# Nanobody variants against a ribonuclease P protein

A phenylalanine in a loop stands out among the lysines and arginines of this site on the ribonuclease P protein component from Alcaligenaceae. Every structure and binding change described here is a computational prediction, not an observation.

Target sequence: MSGAKFPKSARLLRPNEFTQALRGKRIGRGAFFMLNRYIHYSAPDSSARLGLVIAKRHAPKAASRNAIKRVIRESFRVRRHELAPGDYVVRLHCKIPACSLTELKKITRQELDSLFDSAK

Starting nanobody: EVQLVESGGGLVQPGRSLTLSCAASGFPSGIDLSTWYRQAPGKQRELVAFIREGNTFYADSVKGRFTISRDNAKNSIYLQMNSLRPEDTALYYCAAIEPPISPDEVQYEYWGQGTQVTVSS

The two are predicted to dock like this:
Amino acid sequence: MSGAKFPKSARLLRPNEFTQALRGKRIGRGAFFMLNRYIHYSAPDSSARLGLVIAKRHAPKAASRNAIKRVIRESFRVRRHELAPGDYVVRLHCKIPACSLTELKKITRQELDSLFDSAK
Amino acid sequence: EVQLVESGGGLVQPGRSLTLSCAASGFPSGIDLSTWYRQAPGKQRELVAFIREGNTFYADSVKGRFTISRDNAKNSIYLQMNSLRPEDTALYYCAAIEPPISPDEVQYEYWGQGTQVTVSS
């Protein structure tokens, strides 16, 4: 019950929210993932929210997509209160490498930890 | 004709070094030549290392001993393997994908035939 939570209010849910965040500033690009941020200047005290775009063409297996999403959400969750307010979208911009789920999780965590840490 | 050609494998004693090369040819435009894999007999294929857009990754089993690098002018990637151990014995492959021309285009994967590395005394 304690520690950093990832509530529904920290998630982008509506298509227009995703579109707006994707049109925001590209604040980071890694080997596989892109990070964009849209800042809500009219609500400067709002917290960071997260949206994910993990396309099936880049990660065909559902198990792979779910593993990626889980790792990204965890990386964001532990950093959410240190990030500048805004809507963050993480997008998988190319095909994932052929590898085990264990390797995929490690690759994803290494990259997203770096992307979120640089966004602070 | 599209080709990925690995070279530099061989039989070496433990503790020695080898440099593997992978050259890509026959691609009509740039390719994303980025990745080394290996497969030992009776084992699953293992991701060894990749280098993409200034980012590197190494499998835990090789971190600190292997270094991946890229020469865009030669359309080649390299794997410097230091402090080789018997458990590094495997067939080593490089892999590439075509960059997407559009968001909807299927990206094809290409694999080399591999180069054998055998580490034994």
């Amino acid at each position: 019950m304690s520690g950093a939570k990832f509530p529904k209010s920290a998630r982008l849910l509506r298509p227009n929210e995703f579109t707006q965040a994707l049109r925001g500033k590209r604040i980071g690009r890694g080997a596989f993932f892109m990070l964009n941020r849209y800042i809500h200047y009219s609500a400067p005290d709002s917290s960071a929210r997260l949206g994910l775009v993990i396309a099936k063409r880049h990660a065909p297996k559902a198990a792979s997509r779910n593993a990626i999403k889980r790792v990204i959400r965890e990386s964001f969750r532990v950093r959410r209160h240190e990030l500048a307010p805004g809507d963050y979208v993480v997008r998988l911009h190319c095909k994932i490498p052929a590898c085990s789920l264990t390797e995929l999780k490690k690759i994803t965590r290494q990259e997203l930890d770096s992307l979120f840490d640089s966004a602070k | 004709e599209v080709q990925l050609v690995e070279s530099g494998g061989g039989l070496v004693q433990p503790g020695r070094s080898l440099t593997l090369s992978c050259a890509a040819s026959g691609f009509p435009s740039g390719i994303d030549l980025s990745t080394w894999y290996r497969q030992a007999p009776g084992k699953q294929r293992e991701l060894v290392a990749f280098i993409r857009e200034g980012n590197t990754f190494y499998a835990d089993s090789v971190k600190g001993r292997f270094t991946i690098s890229r020469d865009n002018a030669k359309n080649s990637i390299y794997l410097q393997m230091n402090s080789l151990r018997p458990e590094d014995t495997a067939l080593y492959y490089c892999a590439a994908i075509e960059p997407p021309i559009s968001p909807d285009e299927v990206q094809y994967e290409y694999w080399g035939q591999g180069t054998q590395v055998t580490v034994s005394s």

Numbering is sequential along each chain and follows no antibody scheme. Residues belong to the nanobody unless marked as the target's.

## 1. R52N

Problem: What does R52N do in CDR2?

Solution: The modelled interface deteriorates. R52 lies against target A31 and F32 and hydrogen-bonds to that alanine's backbone. Asparagine may be too short to do both, though the candidate cannot be placed reliably.

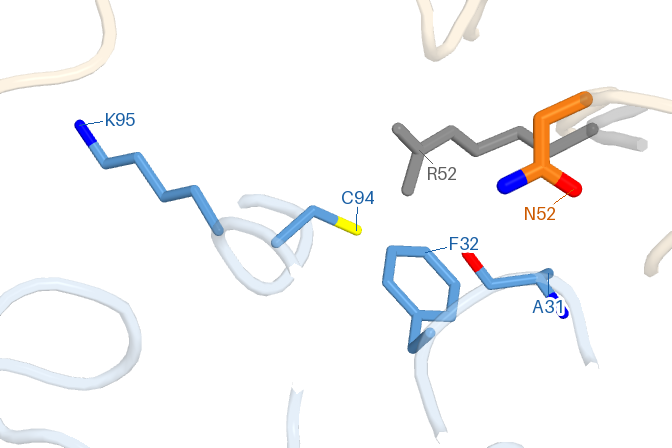
R52N is overlaid on the earlier pose, with the old side chain gray, the new one orange and target A31, F32, C94 and K95 blue. These views use one predicted model apiece and draw its polar contacts as dashes; a bond that most other predictions lack is treated as absent in the text.

## 2. E53P+N55M

Problem: How does E53P+N55M fare in CDR2?

Solution: It is predicted to weaken binding. Proline cannot keep E53's salt bridge to target R29, while N55 only grazes that region. With no dependable pose, neither mutation can be singled out.

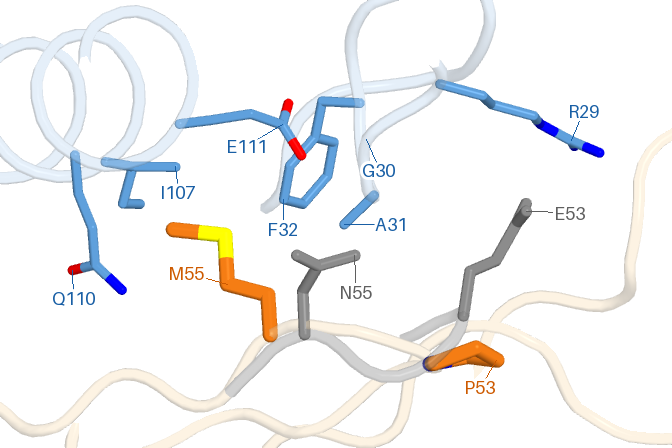
E53P+N55M appears with target R29, G30, A31 and F32.

## 3. F50S+F57L

Problem: What if F50S+F57L replaces two CDR2 rings?

Solution: Predicted binding weakens. F50 rests on target A31, F32 and I107, and F57 on target K106 and I107. Smaller side chains probably cover this nonpolar surface less well, although their placement is uncertain.

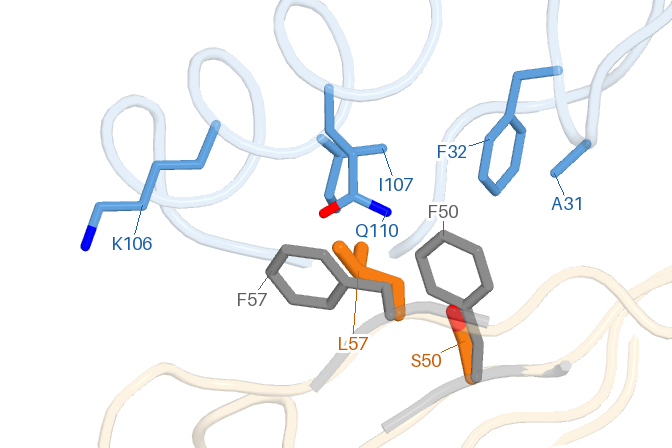
F50S+F57L is overlaid on the earlier pose near target A31, F32, K106 and I107.

## 4. N55Y+F57L

Problem: What comes of N55Y+F57L?

Solution: The modelled interface deteriorates. Tyrosine adds bulk beside target G30 and A31, while leucine removes the ring against target I107. Either could be responsible, and the pose is unresolved.

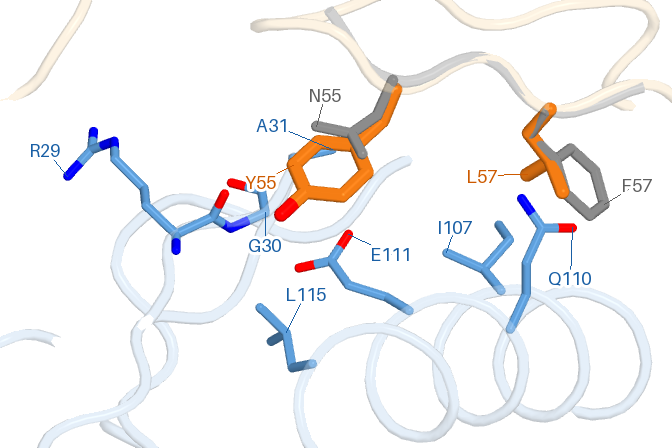
N55Y+F57L is overlaid on the earlier pose near target G30, A31 and I107.

## 5. E105S

Problem: What does E105S do in CDR3?

Solution: The modelled interface improves, making this the best design so far. E105 has no lasting target contact, and serine just brushes target R57, so contacts do little to explain the gain.

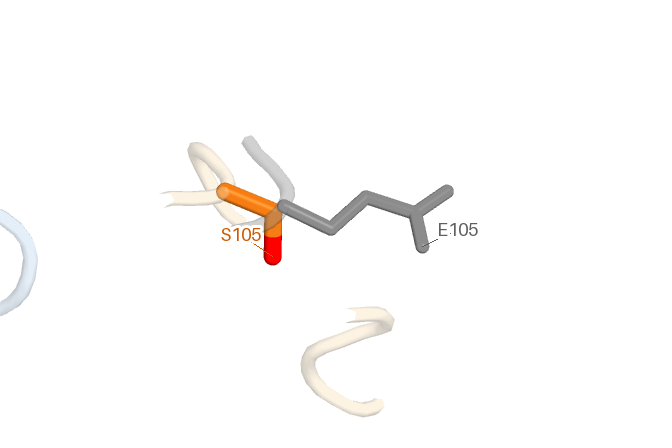
E105S is shown with no target residue near enough to draw.

## 6. I101L+D104N

Problem: What happens when I101L+D104N joins E105S in CDR3?

Solution: The pair is predicted to strengthen binding greatly and is carried forward. Position 101 makes no stable contact before or after, while position 104 gains a light touch on target R57. An effect on loop shape is possible, but neither mutation can take sole credit.

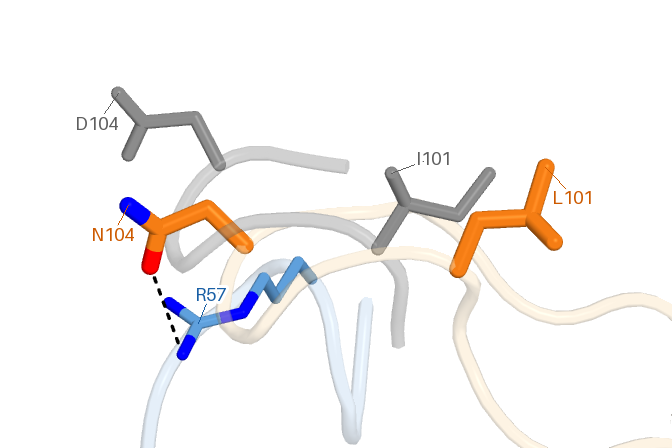
I101L+D104N appears with target R57.

## 7. L33I+F57Y

Problem: How does L33I+F57Y compare with the best design so far?

Solution: The modelled interface deteriorates sharply. In CDR1, L33 sits against target F32 and P97, while F57 meets target K106 and I107. Altered branching or the added hydroxyl might disturb the fit, but no trustworthy pose shows which.

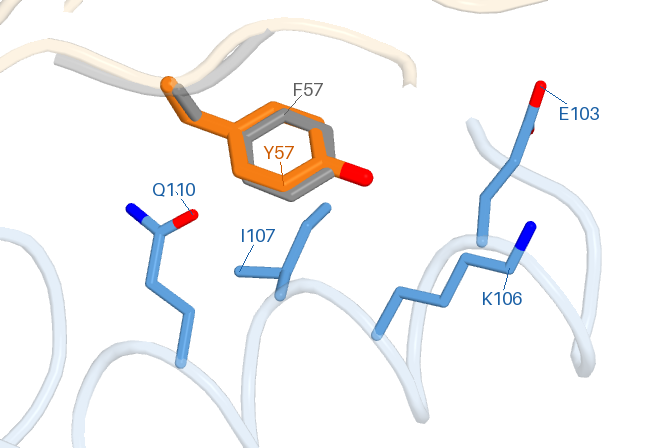
F57Y is overlaid on the earlier pose near target E103, K106, I107 and Q110.

## 8. F50Q+N55A

Problem: What follows from F50Q+N55A in CDR2?

Solution: Predicted binding is much weaker. Polar glutamine replaces the ring against target F32 and I107, and alanine trims N55, which now rests on target G30 and A31. Lost packing is plausible, though the pose is uncertain.

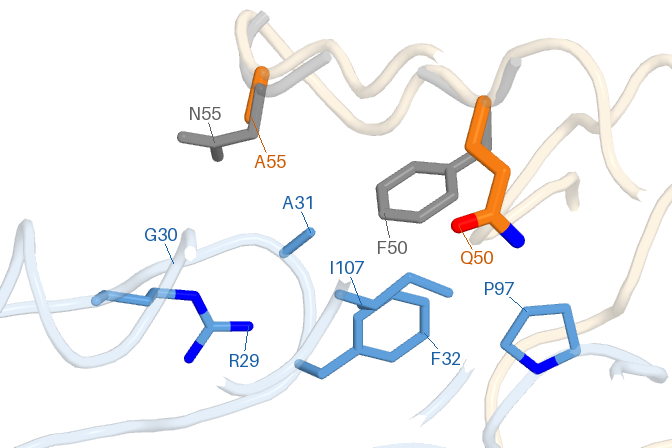
F50Q+N55A is overlaid on the earlier pose near target G30, A31, F32 and I107.

## 9. G54R+N55S

Problem: How does CDR2 respond to G54R+N55S?

Solution: The modelled interface deteriorates. Arginine, like the glycine before it, finds no lasting partner, and serine only skims target G30 and A31. Looser packing or the loss of glycine's flexibility may be the cost.

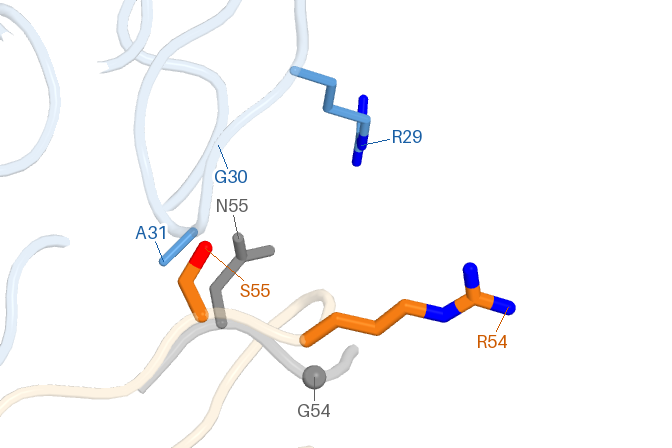
G54R+N55S appears with target R29, G30 and A31.

## 10. P103W

Problem: What does P103W do in CDR3?

Solution: It is predicted to weaken binding greatly. Tryptophan keeps the backbone hydrogen bond to target R57 and adds packing there. Elsewhere, E53 gains contact with target A31 and E109 a salt bridge to target K95, but L47 loses target P97 and E103, and Q107 its packing on target K95. Proline's rigidity may matter more than added surface.

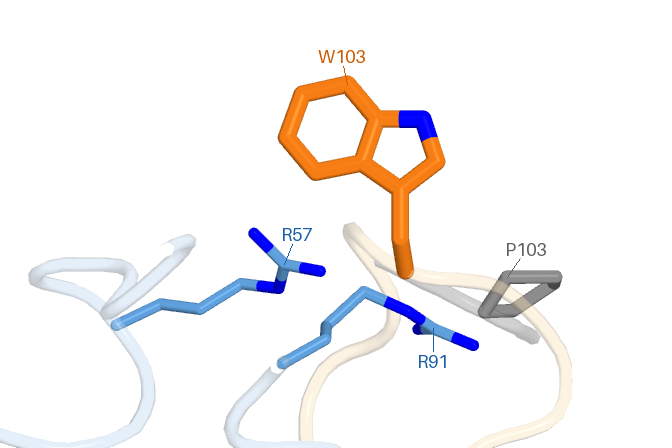
P103W appears with target R57 and R91.

## 11. E109A

Problem: What if E109A shortens a CDR3 side chain?

Solution: The modelled interface deteriorates markedly. E109 lies against target P97 and hydrogen-bonds to the backbone of target A98. Alanine does neither, suggesting that glutamate's reach and polar tip anchor this region.

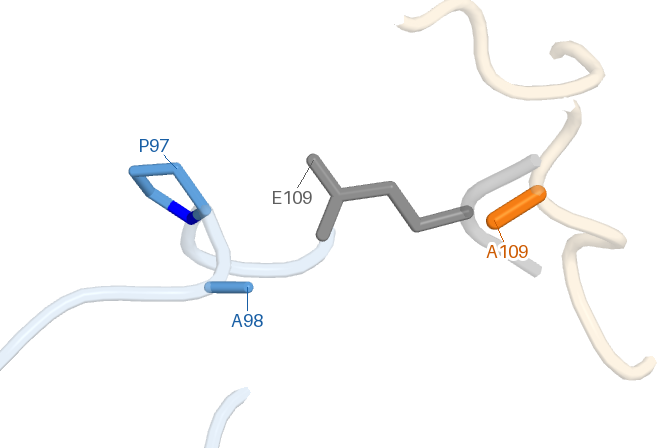
E109A appears with target P97 and A98.

## 12. F57Y+Y108T

Problem: How does F57Y+Y108T fare across CDR2 and CDR3?

Solution: Predicted binding weakens. Y57 retains target K106 and I107, adds packing against target E103 and Q110, and hydrogen-bonds to that glutamate. Position 108, previously without stable contact, grazes target K95. These added contacts do not explain the decline.

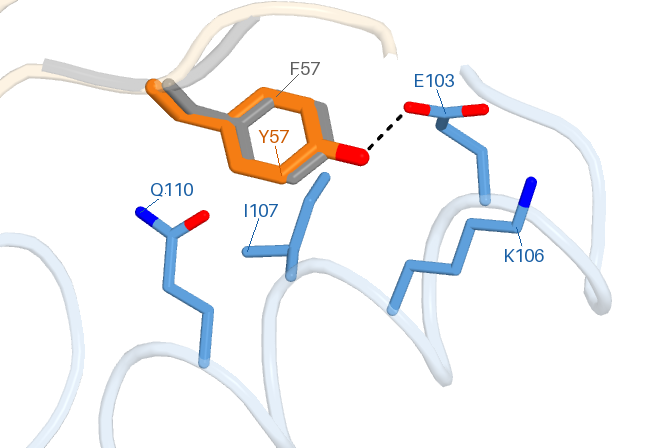
F57Y appears with target E103, K106, I107 and Q110.

## 13. F50T+R52F

Problem: What if F50T+R52F moves a ring within CDR2?

Solution: The modelled interface deteriorates severely. Threonine probably cannot span target A31, F32 and I107 as F50 does, and a ring replacing R52 beside target A31 does not rescue the candidate. No reliable pose emerges.

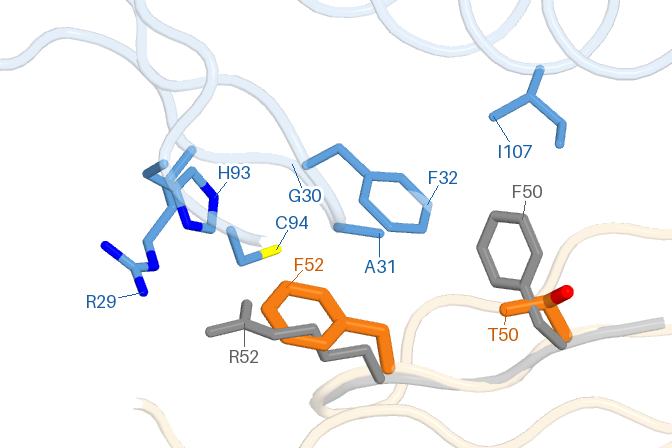
F50T+R52F is overlaid on the earlier pose near target R29, A31, F32 and I107.

## 14. I97M

Problem: What comes of I97M in CDR3?

Solution: It is predicted to strengthen binding and joins the best design so far. Both side chains lie against target K95, but R52 now reaches target C94 and Q107 gains a backbone hydrogen bond to target K95. Flexible, unbranched methionine may let its neighbours settle closer.

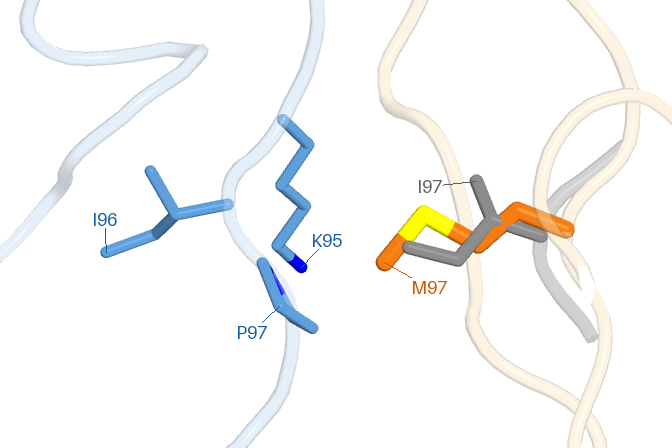
I97M appears with target K95, I96 and P97.

## 15. F50W+M97W

Problem: What do the larger side chains of F50W+M97W bring?

Solution: Predicted binding weakens steeply. Tryptophan may crowd F50's place against target A31, F32 and I107, or M97's against target K95. The candidate cannot be positioned with confidence.

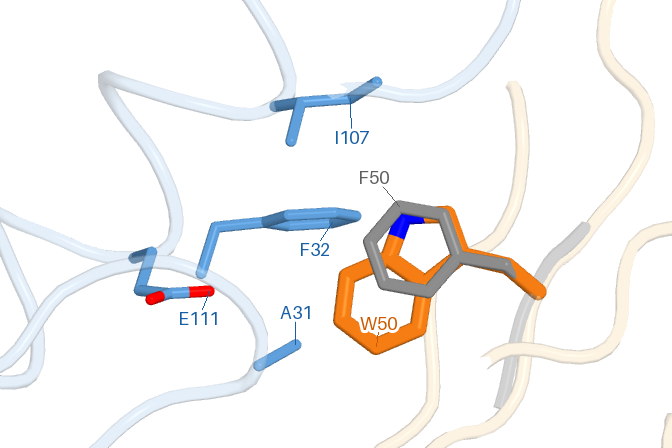
F50W is overlaid on the earlier pose near target A31, F32 and I107.

## 16. T56I+Q107R

Problem: How does T56I+Q107R fare across CDR2 and CDR3?

Solution: The modelled interface deteriorates greatly. Position 56 keeps its backbone hydrogen bond to target Q110, but position 107 trades hydrogen bonds and packing with target K95 for contact with target C94. The pose shifts: L47, R52 and E53 gain contacts, while L33 leaves target F32 and P97 and L47 loses its bond to target E103. Arginine may sit poorly near the target lysine, though its effect is not isolated.

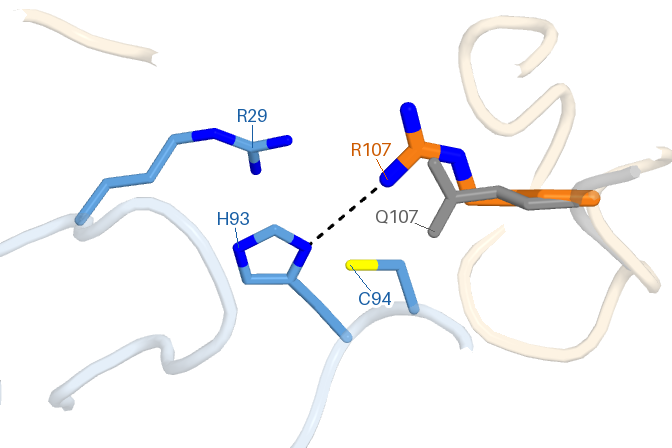
Q107R appears with target R29, H93 and C94, with the old binder overlaid on the new pose.

## What the predictions favor

The best design overall is candidate 14, carrying I97M+I101L+D104N+E105S, and its modelled interface improves greatly on the start.

Final sequence: EVQLVESGGGLVQPGRSLTLSCAASGFPSGIDLSTWYRQAPGKQRELVAFIREGNTFYADSVKGRFTISRDNAKNSIYLQMNSLRPEDTALYYCAAMEPPLSPNSVQYEYWGQGTQVTVSS

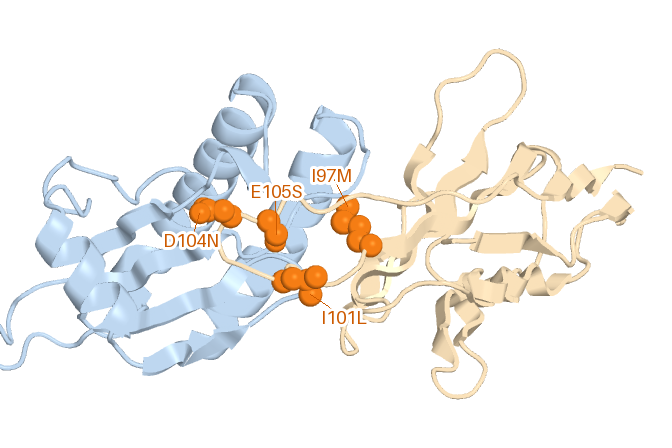
The whole complex shows the target in pale blue and the nanobody in pale orange, with I97M+I101L+D104N+E105S as orange spheres.

The predictions favor a closely fitted nonpolar centre: L33 against target F32 and P97, F50 against target A31, F32 and I107, and F57 along the target helix at K106 and I107. Around it, they favor a long arginine at 52, flexible methionine at 97, proline at 103, and hydrogen bonds from Q107 and E109 to the backbone of target K95 and A98. The combination of L101 with neutral N104 and S105 is also preferred, despite little direct contact.

E53 and D60 supply salt bridges to target R29 and K106, and framework residues Y37, L47 and W111 meet target P97 or A98, although no candidate varies the framework.

The predictions argue against shortening 52 or 109 and against tryptophan at 103. Candidates that alter 50, 55 or 57 also fare worse, though always as paired mutations. On this target, extra contacts alone do not ensure stronger predicted binding.